# A helical minibinder for heme oxygenase

The target was heme oxygenase from Pseudomonadota: MENLKAATWPIHLRLEKRLAVKRLFSDLAAYRDLIARLEAFHRVAEMEWAALLEQTLCDFPARRKAPLLANDLAVLGGAPLEGVAVPVVTDRASALGGFYVLEGQTQGGRHLLPIVEARLGLSASRGASFFASYGPDVDARWRMFAAVIETHCAASKAKRRAIATAESVFLAMEAWLCGGR

The starting binder was: SIEELEKLDESIDEIASSDDEDSADRRILFLWFAFFFLSSSSSSDDEESRELKKKLKKKAIKLLEKSI

In silico complex, binder last:
């Protein structure tokens, strides 16, 4: 976990600066575009990575965010996007490294629900269910995931593959979320 | 690590000192990733790290409430 955090933290800092210009929490149309882009990335990643993730995460079906994002997008009147490319994963460690990026954004995003409610007039049941992911179970789900990473990504080669994949996924997410189209 | 947490503490202070209304979205996005960083520590065998993380989480929550 700590090596994953250290490797991805600089990319986070760059991503936040690039997203700030979109005014995602001041403009409902910008928020809708964020939700549409997150839905597409999660949908493709969850579909393509499922075979490997199910080998290590017994609760993987319950971790899918694409259904939440699709419902949020429909409430906002948006349409699904196409053309997203997500990094390929080839083993359990690379799949877990990639999923770390998605699960971490979910974990951090849980704290933003009051802001989405106050600034955009939405709620967990109306346009913001992604920011309410896992309900009361969010910390338990994260602890279980962290334990799975420690089990499968501790050896040097597995750790390097997980880190490399996390970096690639974060870069792909940055390009997708910040793309001009 | 304690060093990374201290760097985060400095970043929170820098963002919190901004009074610019145009930086509100930047602050919110920073907090999105700060909470990600703070919530993922499973290495809790160091009491100093645990205590600093708890302190930083309180600071981040206060900044979040200011951003509402």
């Amino acid at each position: 976990m700590e090596n994953l955090k250290a490797a991805t933290w600089p990319i986070h800092l760059r991503l936040e600066k690039r997203l700030a210009v979109k005014r995602l929490f001041s403009d409902l149309a910008a928020y809708r575009d964020l939700i549409a882009r997150l839905e597409a990335f999660h949908r493709v990643a969850e579909m393509e990575w499922a075979a490997l993730l199910e080998q290590t995460l017994c609760d993987f079906p319950a971790r899918r965010k694409a259904p939440l994002l699709a419902n949020d997008l429909a409430v906002l009147g948006g349409a699904p996007l196409e053309g997203v490319a997500v990094p390929v994963v080839t083993d359990r460690a690379s799949a877990l490294g990639g999923f770390y990026v998605l699960e971490g954004q979910t974990q951090g995003g849980r704290h933003l629900l009051p802001i989405v409610e106050a600034r955009l007039g939405l709620s967990a049941s109306r346009g913001a269910s992604f920011f309410a992911s896992y309900g009361p179970d969010v910390d338990a789900r994260w602890r279980m995931f962290a334990a799975v990473i420690e089990t499968h990504c501790a050896a040097s080669k597995a750790k390097r593959r997980a880190i490399a994949t996390a970096e690639s996924v974060f870069l792909a997410m940055e390009a997708w979320l910040c793309g001009g189209r | 690590s304690i060093e990374e947490l201290e760097k985060l503490d400095e970043s929170i202070d820098e963002i919190a000192s901004s009074d610019d209304e145009d930086s509100a979205d930047r602050r919110i996005l920073f907090l999105w990733f700060a909470f990600f960083f703070l919530s993922s520590s499973s290495s809790s065998d160091d009491e100093e790290s645990r205590e600093l993380k708890k302190k930083l989480k309180k600071k981040a929550i206060k900044l979040l409430e200011k951003s509402i």

All structures, and every verdict on whether binding rose, fell or held, came from computation rather than measurement.

## The central helix and the binder's two ends

The first design combined R26Q, I28V, F30V and I68V. In the binder's central helix, R26 had rested on target A20, F30 on E16, and I28 among F25, L112, I115 and R119, while the terminal I68 only grazed the target. Once these swaps were introduced, the binder became far weaker in prediction. No reliable pose emerged. The smaller side chains may have left gaps, though no single swap could be blamed.

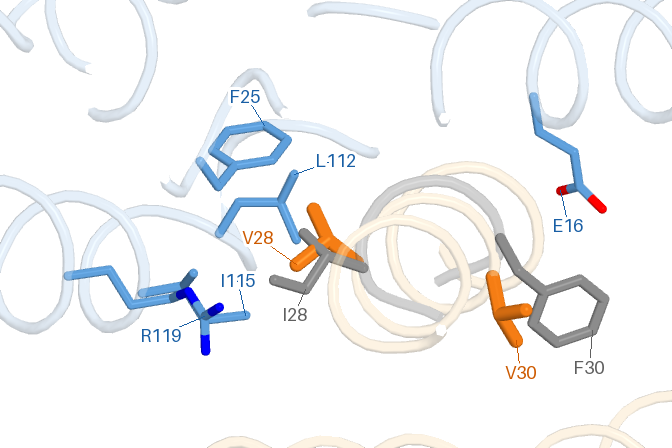
I28V and F30V are overlaid on the earlier pose, with old side chains gray, new ones orange, and target E16, F25, L112, I115 and R119 blue. Each close-up shows one of several predicted models, with close polar atoms joined by dashes; the description keeps to bonds found in a majority of the models.

The next design made E4Q, A24D and L29V in the starting binder. E4 had lain on target A6, close to the similarly charged E2. A24 had brushed target R119, and L29 had leaned on E16, L19, A20 and F25. Against the target, this variant was predicted to perform better, and it became the current lead. Q4 added contact with target W9, D24 formed a salt bridge with R119, and V29 kept leucine's partners. Removing a repulsion while adding a charge pair probably helped.

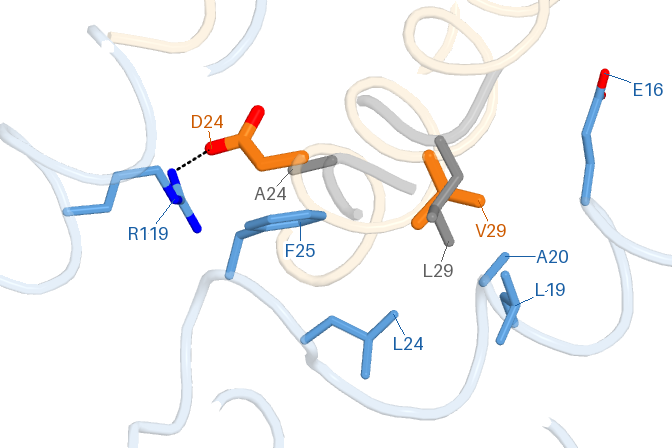
L29V and A24D are shown with target E16, L19, A20, F25 and R119.

S67L altered a binder residue that had made a backbone hydrogen bond to target R119. The variant's predicted affinity, set against the current lead, came out ahead, and the swap was kept. The bond survived, and neighbouring I68 settled onto target P114. Leucine favors helices more than serine does, so it may have steadied the end of the third helix.

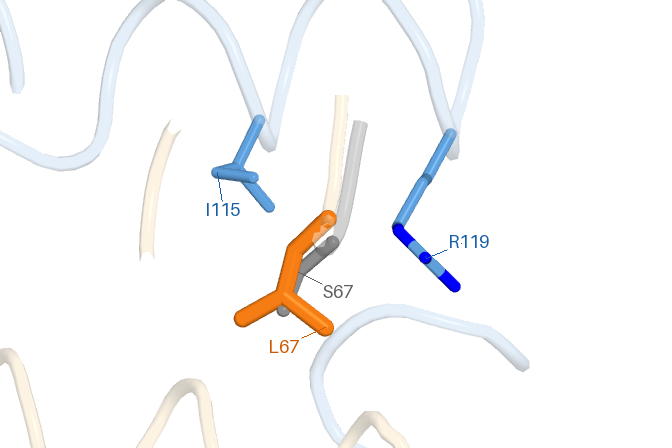
S67L is shown with target I115 and R119.

Q4E, D24S, R26K and V29A followed. Binder Q4 had touched target A6 and W9, D24 had paired with R119, R26 had met A20, and V29 had lain in the patch around L19 and F25. With these swaps, the binder was modelled as much weaker. It took a different pose, with E4 at target P114 and the other three lacking stable partners. Losing a salt bridge and nonpolar bulk together plausibly unseated the central helix.

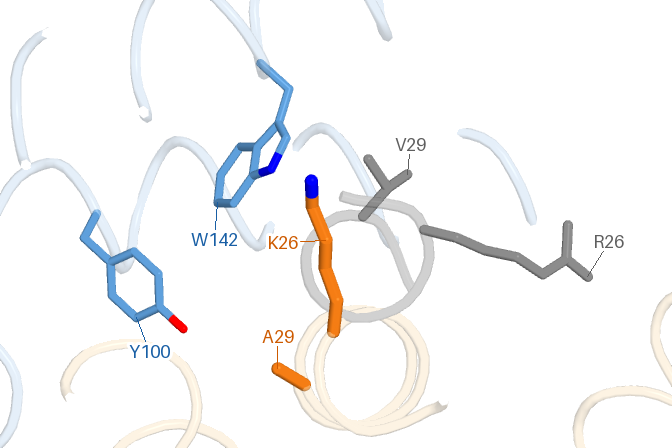
V29A and R26K are shown near target Y100 and W142, with the old binder laid onto the new pose.

## The first helix and the loop facing K5 and W142

Another design introduced F37W, S39L and S40A. Binder F37 had pressed against target K5 and W9. S39 had touched Q107 and made backbone hydrogen bonds to K5 and W142, whereas S40 had made only glancing contact. The variant was predicted to perform far worse than the current lead. It could not be placed with confidence, perhaps because tryptophan and leucine crowded the point where helix turns into loop.

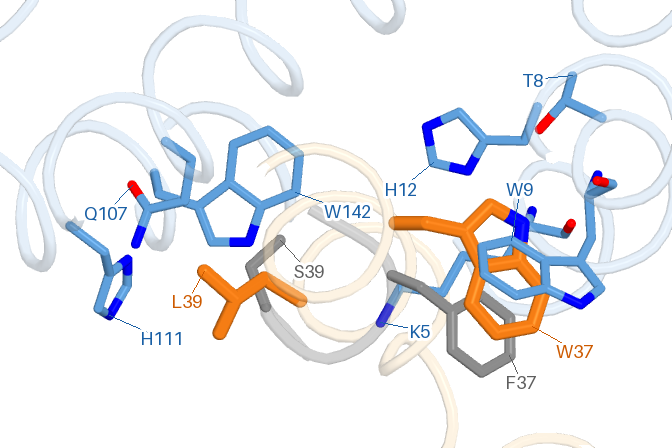
F37W and S39L are overlaid on the earlier pose beside target K5, W9, Q107 and W142.

Q4L, L8A, F30V and D45E came together. Binder Q4 had hydrogen-bonded to the backbone of target A6 and, like L8, touched W9. F30 had covered target E16, and D45 had sat near the acidic E2. Computed affinity fell far behind that of the current lead. Again there was no dependable pose, and thinner packing at target W9 and E16 was one possible cause.

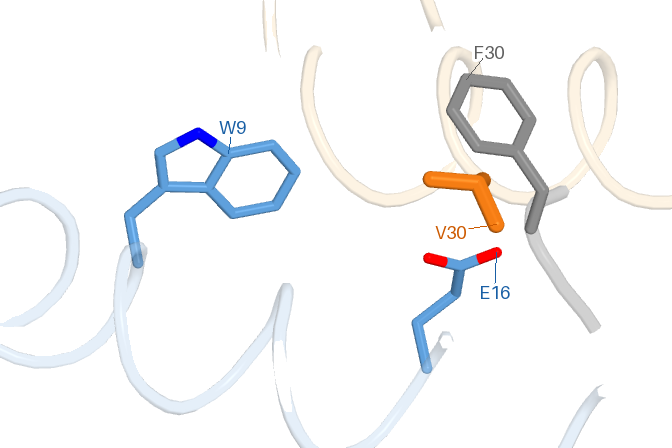
F30V is overlaid on the earlier pose near target W9 and E16.

The next design carried S11R, F37Y, S44D and I68Q. Binder S11 and S44 had held no lasting contacts, F37 had lain against target K5 and W9, and I68 against P114 and I115. Once these swaps were in, the binder became tighter in prediction and took over as the current lead. R11 reached target E16 to form a salt bridge, Y37 and Q68 kept their predecessors' contacts, and D44 remained unengaged. The new charge pair was the likeliest contributor, although it was never tested alone.

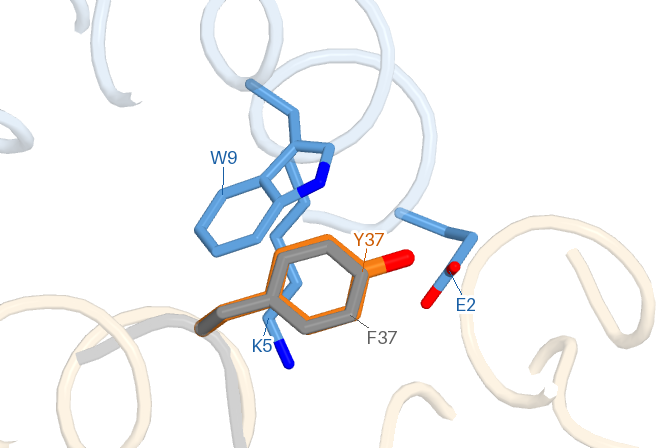
F37Y is shown with target E2, K5 and W9.

Q4R, L8F, I28L and F30L spanned two binder helices. Q4 had by now only skimmed target A6 and W9, L8 had touched W9, I28 had nestled among F25, L112, I115 and R119, and F30 had met E16. Against the target, the variant was predicted to do far worse. The pose shifted: R4 and F8 lay on target W9, but neither leucine held a contact. This suggested that side-chain shape mattered at 28 and 30, beyond mere hydrophobicity.

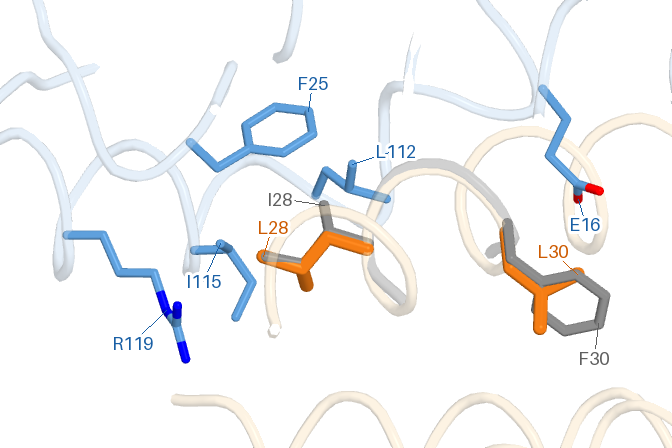
I28L and F30L are shown with target E16, F25, L112, I115 and R119.

S40R was then tried alone, at a binder loop residue that had only grazed target K5 and W142. Its predicted affinity came out far behind the current lead's. R40 lay against target W142, but the binder adopted a different pose. In this sequence, the long cationic side chain apparently could not be accommodated without disturbing the wider interface.

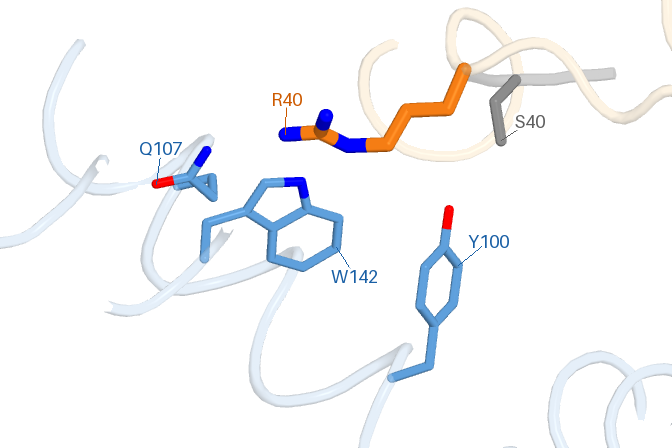
S40R is shown near target Y100, Q107 and W142, with the old binder laid onto the new pose.

The following design joined S40R to F30L and F36G. Binder S40 had skimmed target K5 and W142, F30 had touched E16, and F36 had fitted against Y100, G104, Q105 and F170. With these swaps, the binder was computed to be much weaker. L30 retained target E16, and R40 reached K5, Y100, G104 and W142, but G36 hardly met the surface. Arginine probably made a poor substitute for the lost ring, and glycine may also have loosened the helix.

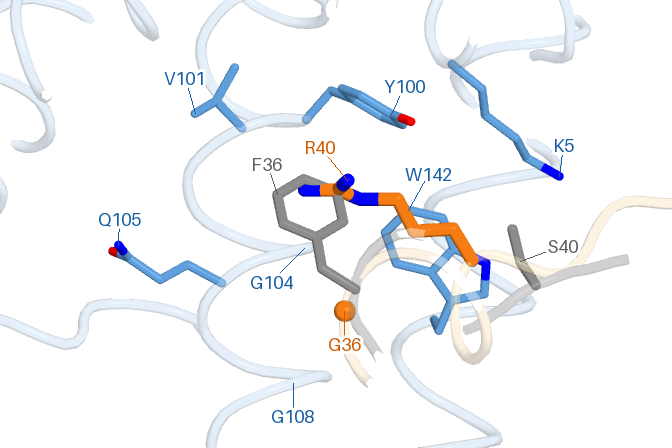
F36G and S40R are shown with target K5, Y100, G104, Q105 and W142.

## The third helix and its neighbours

F30L, K57Q, L64S and Q68N formed the next design. Binder F30 had rested on target E16, K57 had brushed H111, L64 had covered H111 and I115, and Q68 had met P114 and I115. The variant was predicted to perform far worse than the current lead. All four positions were left with faint contacts or none. Small, polar serine likely uncovered the surface that leucine had buried. Every design replacing F30 had also fared poorly, though always with other swaps present.

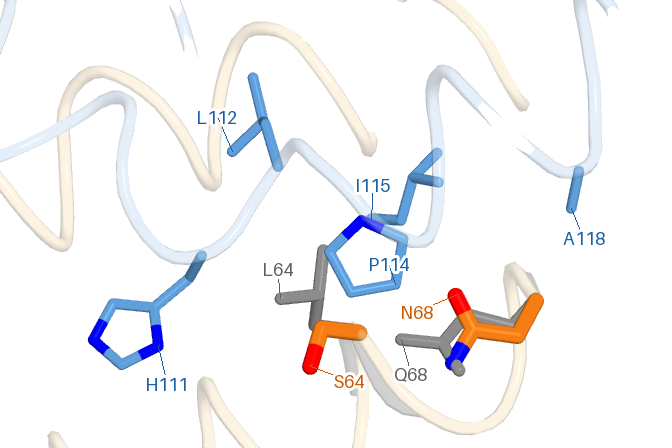
Q68N and L64S are shown with target H111, L112, P114, I115 and A118.

Another design combined K7E, S39A, S40R and K57E. Binder K7 had lacked a stable partner, S39 had lain on target Q107 and W142, S40 had grazed K5 and W142, and K57 had skimmed H111. Its modelled affinity came out ahead, making it the current lead. E7 hydrogen-bonded to target W9, E57 formed a salt bridge with R110, and A39 kept serine's packing while making a backbone hydrogen bond to K5. R40 only brushed target W142 and R143. Given how S40R had fared alone, the gain more plausibly came from its companions, especially the two charge reversals.

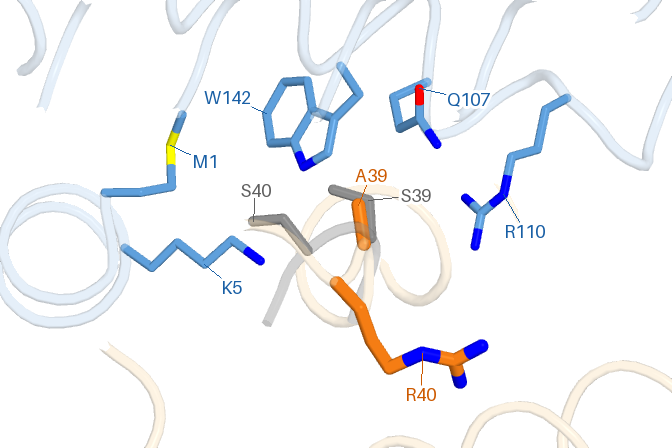
S39A and S40R are shown with target M1, K5, Q107, R110 and W142.

L38V, K53Y and L64I were tried next. Binder L38 had lightly touched target K5, K53 had paired with E2 despite the nearby positive K5, and L64 had contacted H111, L112 and I115. Once these swaps were made, the binder became weaker in prediction. V38 grazed target R110, Y53 traded the salt bridge for hydrogen bonds to E2 and K5, and I64 no longer reached L112. Either the lost charge pair or the reduced packing could have accounted for the decline.

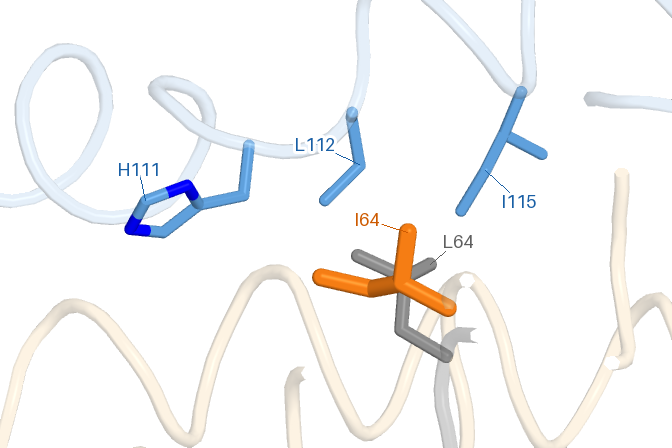
L64I is shown with target H111, L112 and I115.

## The aromatic face of the central helix

The next design made E7K, W32L and R40A. Binder E7 had bonded to target W9, and R40 had skimmed W142 and R143. W32 had sat among target F25, L34, G108 and L112, hydrogen-bonding to the backbone of Q105. Against the target, the variant was predicted to perform far worse. The pose changed: A40 met target Q107 and W142, K7 left W9, and L32 merely brushed L112. Leucine offers neither tryptophan's broad ring nor its side-chain hydrogen-bond donor, so an anchor was probably lost.

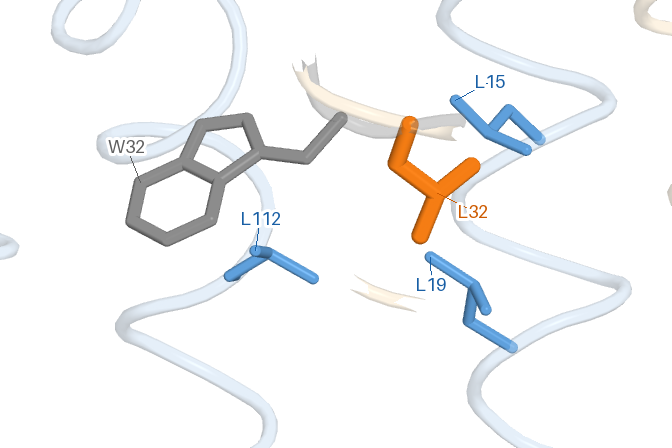
W32L is shown near target L15, L19 and L112, with the old binder laid onto the new pose.

D24W, F35Q and S42K followed. Binder D24 had paired with target R119, and S42 had grazed A146. F35 had lain over target G108 and H111, with a backbone hydrogen bond to R110. Predicted affinity fell far short of the current lead's. No convincing pose was found, plausibly because a salt bridge and an aromatic contact were removed at once.

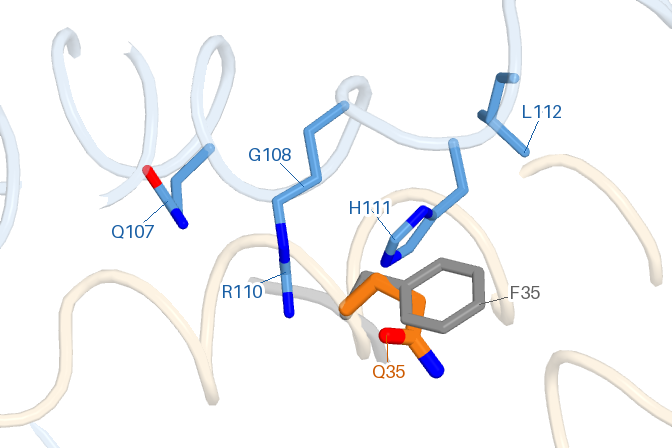
F35Q is overlaid on the earlier pose beside target Q107, G108, R110, H111 and L112.

F35L alone replaced the same binder ring, with its contacts to target G108, R110 and H111. Once it was introduced, the binder was predicted to be weaker. L35 kept only target H111, and farther away binder E7 let go of W9. A flat ring seemed better suited than a branched chain to the surface at G108, where glycine leaves the target's backbone exposed.

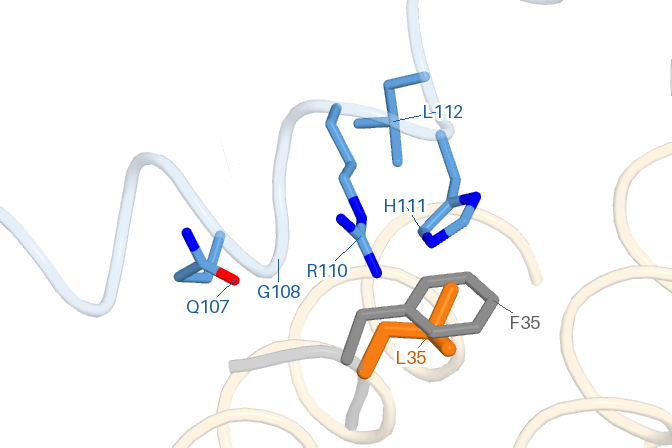
F35L is shown with target Q107, G108, R110, H111 and L112.

## What the target asked of a binder

The best design carried E4Q, K7E, S11R, A24D, L29V, F37Y, S39A, S40R, S44D, K57E, S67L and I68Q. Its interface was modelled confidently, and it was predicted to bind far better than the start.

Its sequence was: SIEQLEELDERIDEIASSDDEDSDDRRIVFLWFAFFYLARSSSDDDEESRELKKKLEKKAIKLLEKLQ

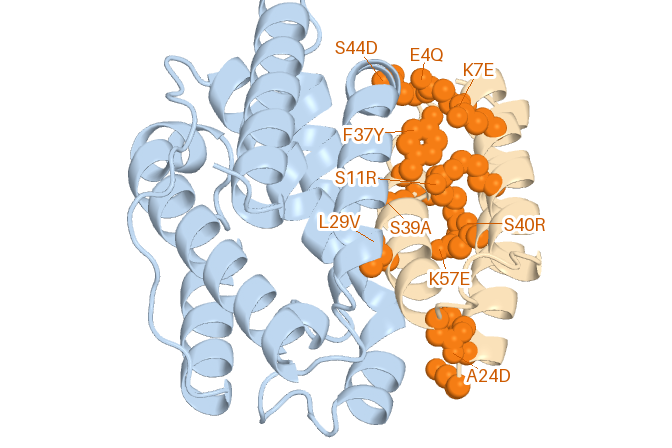
The final complex is shown with the target pale blue, the binder pale orange, and side chains that differ from the start as orange spheres.

The predictions favored an aromatic central helix: binder W32 near target F25 and L112, F33 against H12, L15 and L19, F35 over G108 and H111, F36 against Y100 and F170, and phenylalanine or tyrosine at 37 beside K5 and W9. Binder I28, V29 and L64 supplied aliphatic packing, with leucine also preferred at 67.

Around this core, they favored complementary charges: acids at binder 24 and 57 for target R119 and R110, arginine at 11 for E16, and lysine at 53 for E2. Binder Q4, E7 and L8 suited target W9. Most of these preferences were inferred from grouped swaps.

The predictions argued against shrinking the aromatic residues, including binder F30, reshaping I28 or L64, giving up salt bridges, and adding bulk at 39 or 40, where arginine was tolerated only alongside certain other swaps.